# A minibinder against a MarR family regulator

The starting design was a 93-residue minibinder with four helices, laid against a largely helical DNA-binding transcriptional regulator of the MarR family from Bacillota.

Target sequence: MSKERTIELINESMLTLMEFTRKNRGPIKGFRSRDLSILVYILMQEKKEPVTMSHLAQNLRVTPAAASQIISGYEKNGWVKRIRSNEDRRTVTIQVTDTIREKILSKWKEHQEALSCFLDELGEEDCENLYRILNKIIDFSRKNHVVDPIE

Starting binder sequence: SSIKEFGDVLEDFWNNDDADDDEREELRSLMKKFRNSPKYQEFILKFLTSFADALTAIIPDPDSDDEDSPLAALQAVVNFEDTFAELIEELKS

The predicted pose of the binder on its target:
Amino acid sequence: MSKERTIELINESMLTLMEFTRKNRGPIKGFRSRDLSILVYILMQEKKEPVTMSHLAQNLRVTPAAASQIISGYEKNGWVKRIRSNEDRRTVTIQVTDTIREKILSKWKEHQEALSCFLDELGEEDCENLYRILNKIIDFSRKNHVVDPIE
Amino acid sequence: SSIKEFGDVLEDFWNNDDADDDEREELRSLMKKFRNSPKYQEFILKFLTSFADALTAIIPDPDSDDEDSPLAALQAVVNFEDTFAELIEELKS
């Protein structure tokens, strides 16, 4: 295969992958990617320990005031609720509401099953080959980007 | 005339649910134009690497006992989407 033909195949493959990514963007309809990221963080953390406003602000790398504004918007949308602790009268924790938790998990499970079928059609060998090829591309890029600016 | 042009078109493509064949052809043309650009090549490699990480996270591990696997897979997909948006901004900067 000629180098010109190989470059053409790579570019077409990239365009196809970008189209696939766009078509599957926002895997749960009705949520912006940023909002979904925050909700999924809360869902994962509440399984381990109660999520406080302070922990959320730290994880998001925003001020406590900014975190509170985000959460107030989510409360208004019915996505989260604030829960006061019986043990600590002023500690407030954040949970995803049961309705939104079920919506996220159910929709993701449906989406994940469809994606799994597609990945099974690709097969383990092709997935492994793709990963190997990506690492070769990364190594090539690192070798060709070693030129520093001259002062 | 710069790679910023590719970034602008890619951003429009990414945010447009109704992207048509003309926009696809414009992207193809710009990808050919900038194929030797270091920023283009870096974008491609970062995109492919992040895509591969998300892809492997989606596939359930039959040997894993992790009950958090569906949420972790979803987090990987959302992180990839955030990464793609960041890569577009890097092209435009």

The binder's first three helices gathered around the target's Met14, Leu15 and Met18, with helix 3 also reaching Leu115 and Leu134. Helix 4 lay along the target's Leu36, Val40, Met44 and Trp108. All structures and effects described here were computed, and none was measured by experiment.

## Helices 1, 3 and 4

The first step combined F13E and D68G. The binder's Phe13 had rested on the target's Met18, Glu19 and Arg22, and its Asp68 had formed a salt bridge with Lys47. With both mutations, the complex was predicted to be less stable. Glu13 made only a backbone hydrogen bond to Arg22, and Gly68 had no lasting partner. Losing either the ring or the charge pair could have been responsible.

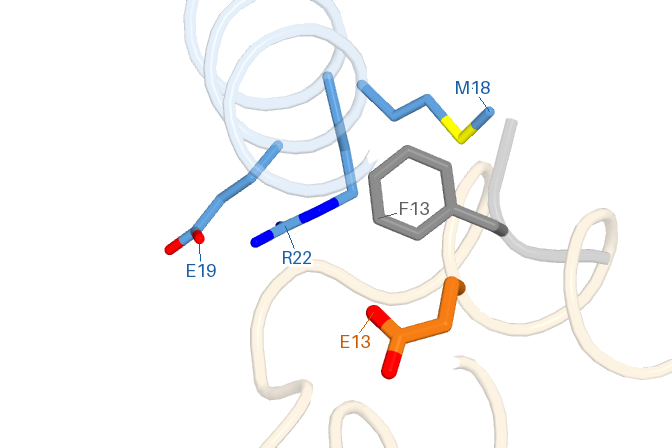
F13E beside the target's Met18, Glu19 and Arg22, with the old side chain gray, the new one orange and target residues blue. The close-ups each come from a single predicted structure, whose polar contacts are dashed; only those that persist from model to model count as bonds in the text.

Next came F43L and A73Q, where the binder's Phe43 had touched the target's Met18 and its Ala73 had touched Trp108. The pair was computed to be unfavorable for binding. Gln73 hydrogen-bonded to Trp108 and Gln112, but Leu43 and the binder's Leu10 both lost Met18. The new polar contacts may not have repaid the lost hydrophobic packing.

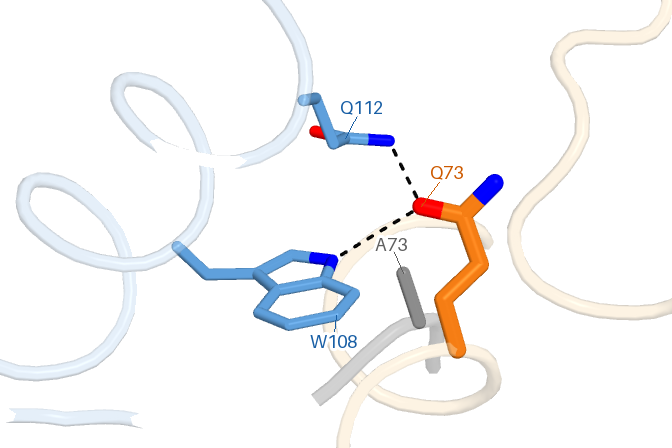
A73Q with the target's Trp108 and Gln112.

A72L and A73V enlarged two binder alanines, the first grazing the target's Met44 and the second lying against Trp108. Given these, the binder was expected to bind worse. Leu72 still only grazed Met44 and Val73 still met Trp108, so the contacts did not explain the decline.

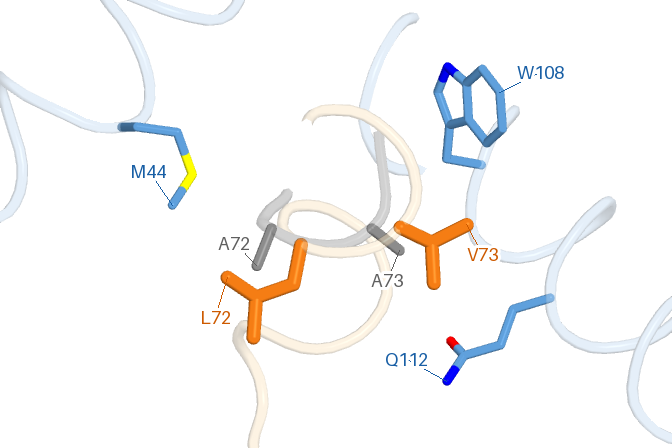
A72L and A73V near the target's Met44, Trp108 and Gln112.

## Helix 4 and the loop before it

P62V replaced a binder loop proline that had no stable contact with the target. The modelled complex was about as stable as before. Val62 reached the target's Leu115 and Ser116, and the binder's Asp61 hydrogen-bonded to Gln112. Greater loop flexibility may have offset these gains, and the starting design remained the running best.

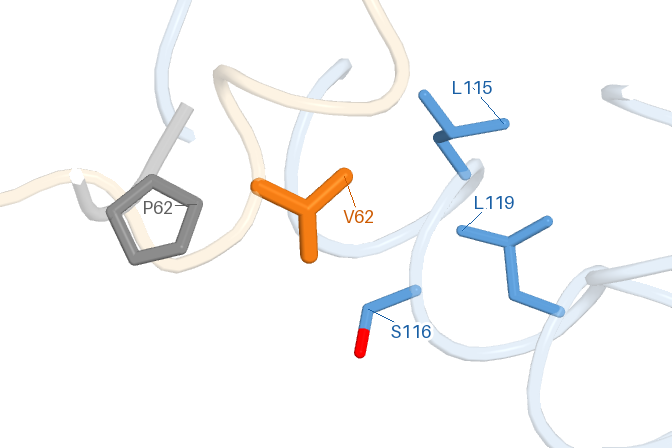
P62V near the target's Leu115, Ser116 and Leu119, with the old binder laid onto the new pose.

V78L lengthened a binder side chain that had sat against the target's Leu36 and Ser37. It was predicted to favor binding and joined the running best. Leu78 contacted Pro27, Leu36 and Val40, while the binder's Leu48 picked up the target's Ile137. The longer side chain probably filled a hydrophobic space that valine could not span.

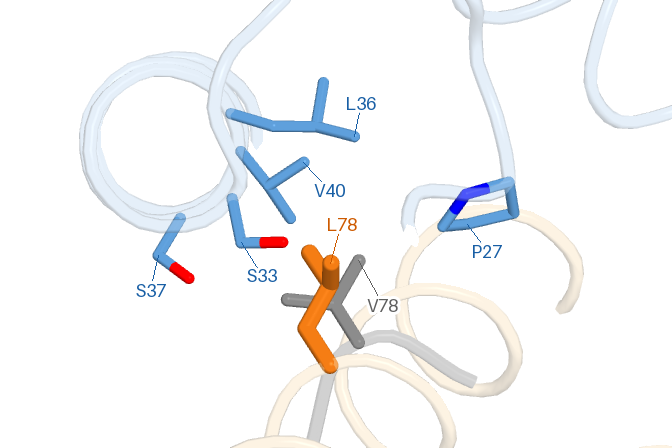
V78L among the target's Pro27, Ser33, Leu36, Ser37 and Val40.

The following step paired I59L with L74I. The binder's Ile59 had brushed the target's Leu119, and its Leu74 had lain on Val40 and Trp108. This binder was expected to bind much as before. Leu59 settled on Leu119 and Ile74 added Leu36, but the binder's Pro70 lost its backbone hydrogen bond to Trp108. Gains and losses may have balanced, and neither mutation was kept.

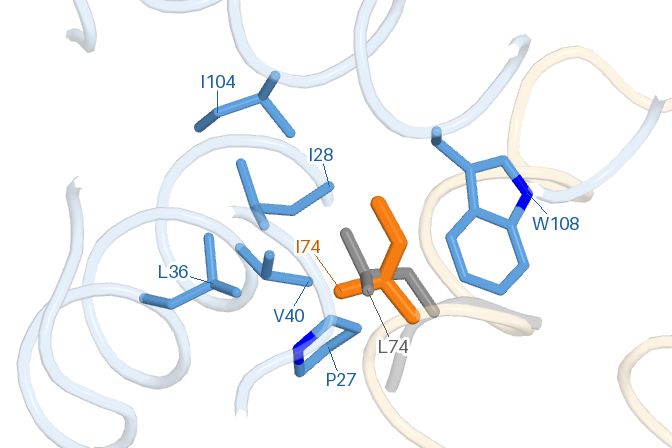
L74I surrounded by target residues including Leu36, Val40 and Trp108.

A73S gave a hydroxyl to the binder alanine lying against the target's Trp108. Computed stability was essentially unchanged, so the running best stood. Ser73 kept that packing and hydrogen-bonded to Trp108 and Gln112. Such bonds often bring little net gain, because the same groups must first give up bonds to water.

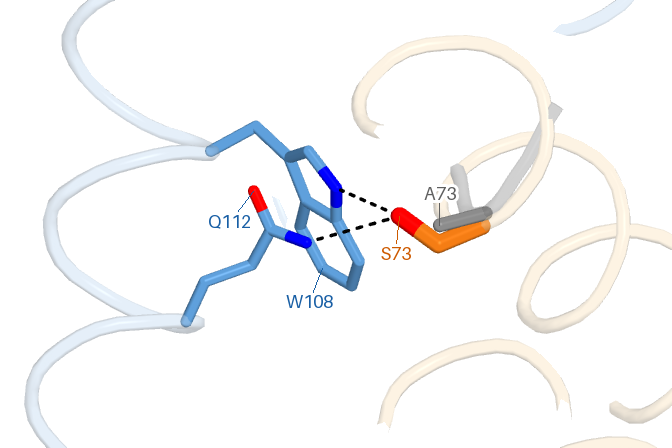
A73S with the target's Trp108 and Gln112.

## The contacts of helices 1 to 3

R24T and Q75K came together. The binder's Arg24 had touched the target's Leu15 and formed a salt bridge with Glu19, while its Gln75 had touched Met44. The pair was neutral for predicted binding and was not kept. Thr24 stayed on Leu15 and hydrogen-bonded to Glu19, and Lys75 stayed on Met44, so each apparently did much of its predecessor's job.

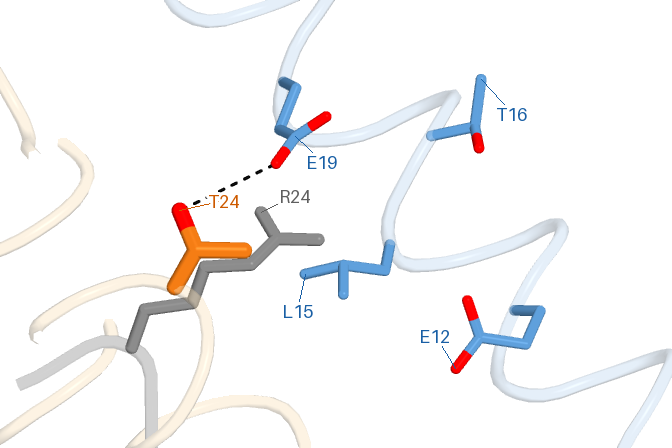
R24T near the target's Glu12, Leu15, Thr16 and Glu19.

F13L exchanged the binder ring covering the target's Met18, Glu19 and Arg22 for a smaller hydrophobic group. The mutant was expected to bind worse. Leu13 lost Met18 and scarcely reached the other two, and the binder's Met31 lost Met14. Hydrophobicity alone seemed insufficient without the ring's breadth.

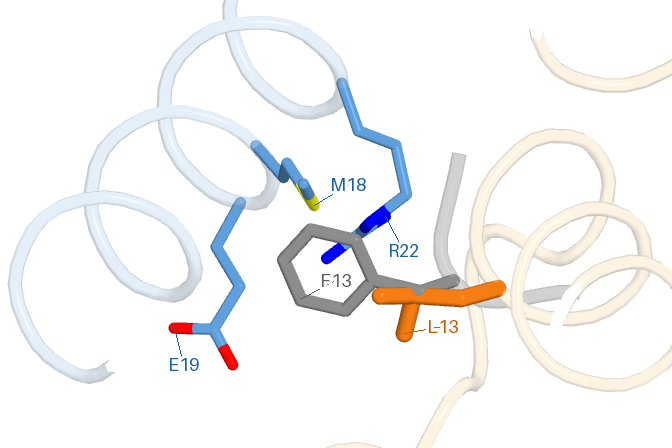
F13L beside the target's Met18, Glu19 and Arg22.

L45V shortened a binder residue that, in the running best, touched the target's Phe140 and Val146. The complex was predicted to be about equally stable, and leucine stayed. Val45 retained only Val146, suggesting that the Phe140 contact contributed little.

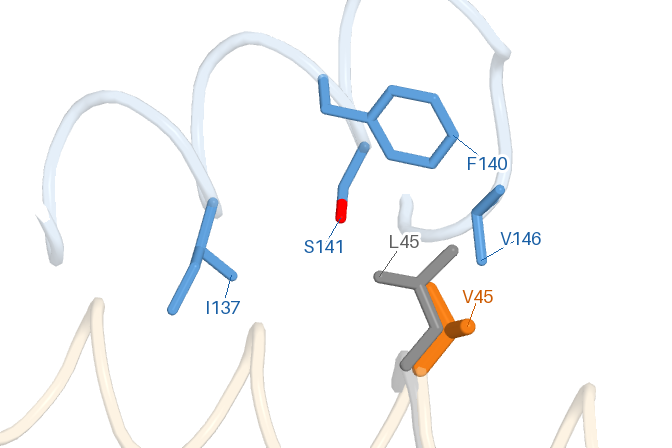
L45V near the target's Ile137, Phe140, Ser141 and Val146.

E42M altered a binder glutamate with no persistent target partner. It was computed to be neutral for binding and was not carried forward. Met42 reached the target's Val146, while the binder's Leu48 lost Ile137. Extra packing near the target's C-terminus seemed to offer little overall.

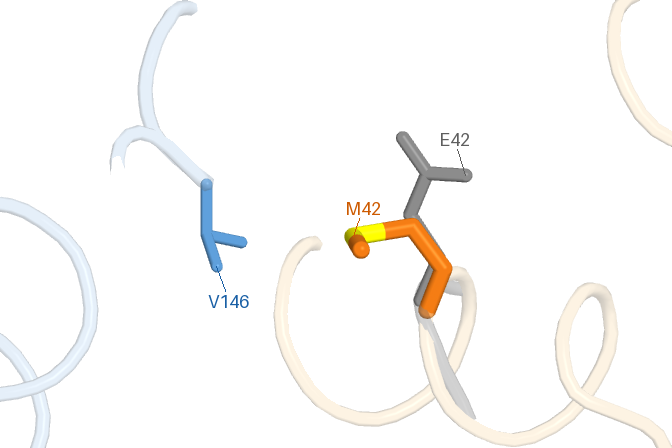
E42M with the target's Val146.

R28S and K32R both lay in binder helix 2. Arg28 had rested on the target's Glu12 and Leu15, forming a salt bridge with the former, and Lys32 had skimmed Asn11. Predicted binding hardly differed, leaving the running best in place. Ser28 hydrogen-bonded to Glu12, and Arg32 only skimmed Asn11 and Glu12. That salt bridge appeared replaceable, at least with another arginine nearby.

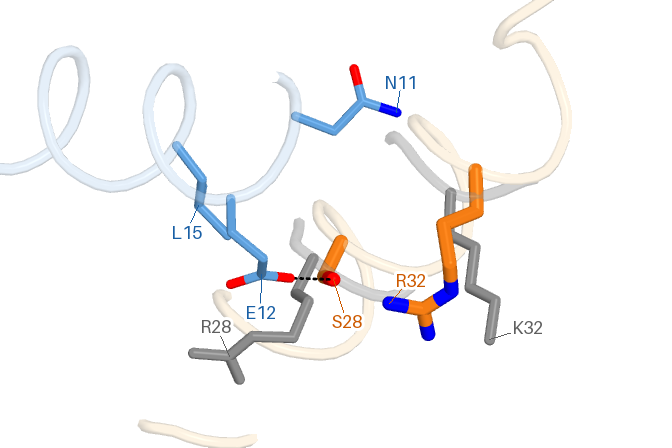
R28S and K32R near the target's Asn11, Glu12 and Leu15.

W14I was tried with D53M. The binder's Trp14 had covered the target's Thr21, Arg22 and Arg25, with a backbone hydrogen bond to Arg25, while its Asp53 had lightly touched Ile138. The modelled complex became less stable. Met53 packed against Ile138, but Ile14 hardly met the arginines, and the binder's Phe13 and Met31 both lost Met18. Removing the large ring plausibly loosened the whole patch, though the two mutations were not separated.

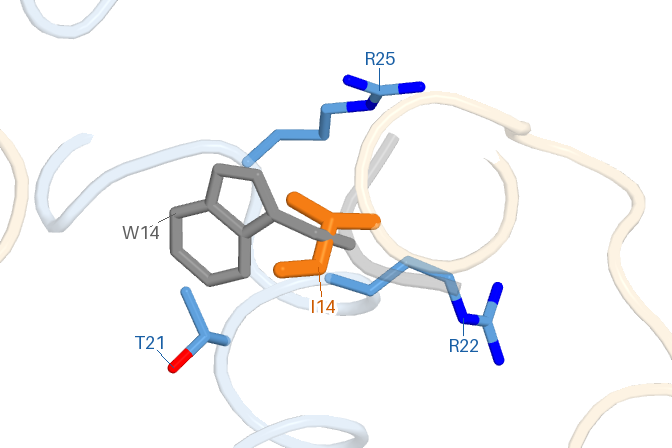
W14I beside the target's Thr21, Arg22 and Arg25.

L10A and L45E replaced binder leucines that had touched the target's Met18 and its Phe140 and Val146, respectively. Together they were predicted to be unfavorable for binding. Ala10 made little contact with Met18, which the binder's Met31 and Phe43 lost as well, and Glu45 kept only Val146. Thinner packing around Met18 was a likely cause, although a charge beside hydrophobic residues could also have hurt.

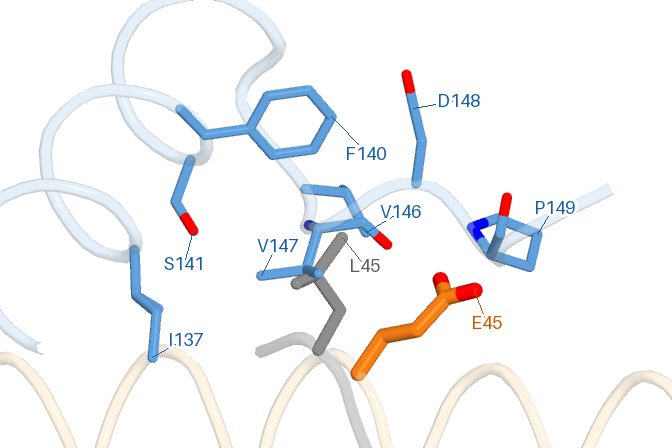
L45E near target residues including Phe140, Ser141 and Val146.

## Around the target's Trp108, Leu119 and Met18

P70I was combined with A73S. The binder's Pro70 had made a backbone hydrogen bond to the target's Trp108, against which Ala73 lay. Given both mutations, the binder was expected to bind better, and it became the running best. Ile70 kept the hydrogen bond and added packing on Leu105 and Trp108, Ser73 bonded to Trp108 and Gln112, and the binder's Asp65 gained a salt bridge to Lys109. Since A73S alone had been neutral, the gain probably came from isoleucine's hydrophobic packing, possibly in concert with the serine.

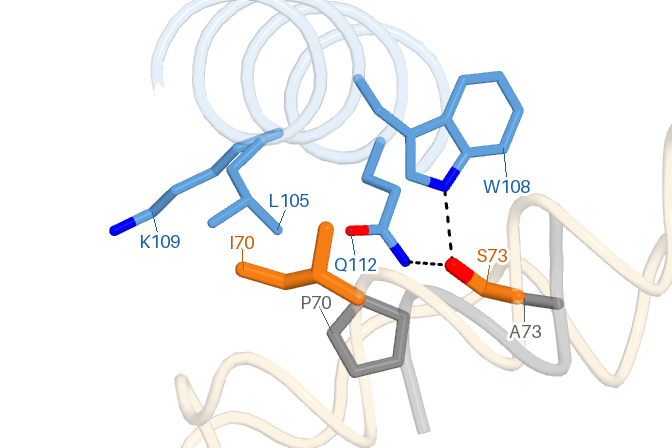
P70I and A73S with the target's Leu105, Trp108, Lys109 and Gln112.

Another step joined L45V and I59L. The binder's Leu45 now only brushed the target's Ser141, and its Ile59 rested on Leu119. Computed stability stayed about the same, and neither mutation was kept. Val45 touched Phe140 and Leu59 held Leu119, suggesting that both positions tolerated similar hydrophobic residues.

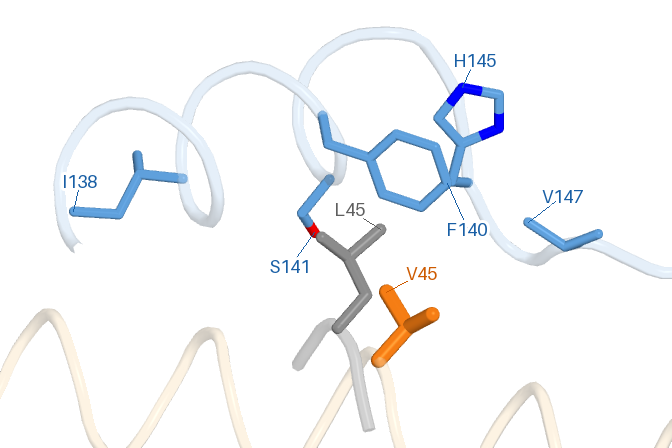
L45V near target residues including Ile138, Phe140 and Ser141.

F13M put a flexible chain in place of the binder ring lying on the target's Met18, Glu19 and Arg22. It was predicted to be unfavorable for binding. Met13 kept Met18 and Arg22, adding a backbone hydrogen bond to the latter, but lost Glu19. Like glutamate and leucine, methionine probably could not match phenylalanine's broad, rigid surface.

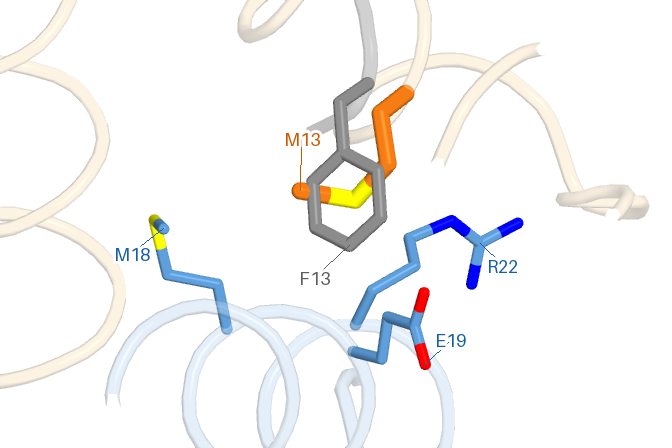
F13M beside the target's Met18, Glu19 and Arg22.

## The interface as a whole

The best design carried P70I, A73S and V78L. It was predicted to bind far better than the start, with a confidently modelled interface.

Final binder sequence: SSIKEFGDVLEDFWNNDDADDDEREELRSLMKKFRNSPKYQEFILKFLTSFADALTAIIPDPDSDDEDSILASLQAVLNFEDTFAELIEELKS

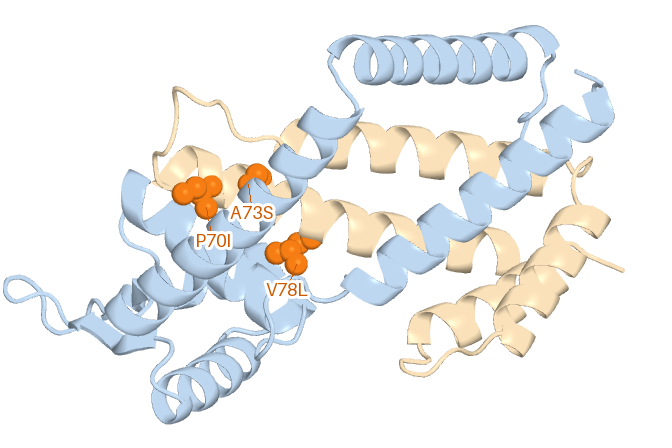
The whole final complex, with the target pale blue, the binder pale orange and the side chains that differ from the start as orange spheres.

The predictions favored keeping bulky hydrophobic side chains around the target's Met18 and Arg22. The evidence was clearest for the binder's Phe13, while Leu10, Trp14 and Phe43 were implicated only through paired mutations. On helix 4, they favored leucine at 78, reaching the target's Pro27 and Leu36, and isoleucine at 70 against Leu105 and Trp108, accompanied by a small serine at 73.

Binder positions 24 and 28 accepted smaller polar residues, 45, 59 and 74 accepted similar hydrophobic ones, and new contacts from 42 or 62 brought no predicted benefit. The changes to avoid were replacing the aromatic rings, thinning the packing around the target's Met18 and, less certainly, adding bulk at binder positions 72 and 73.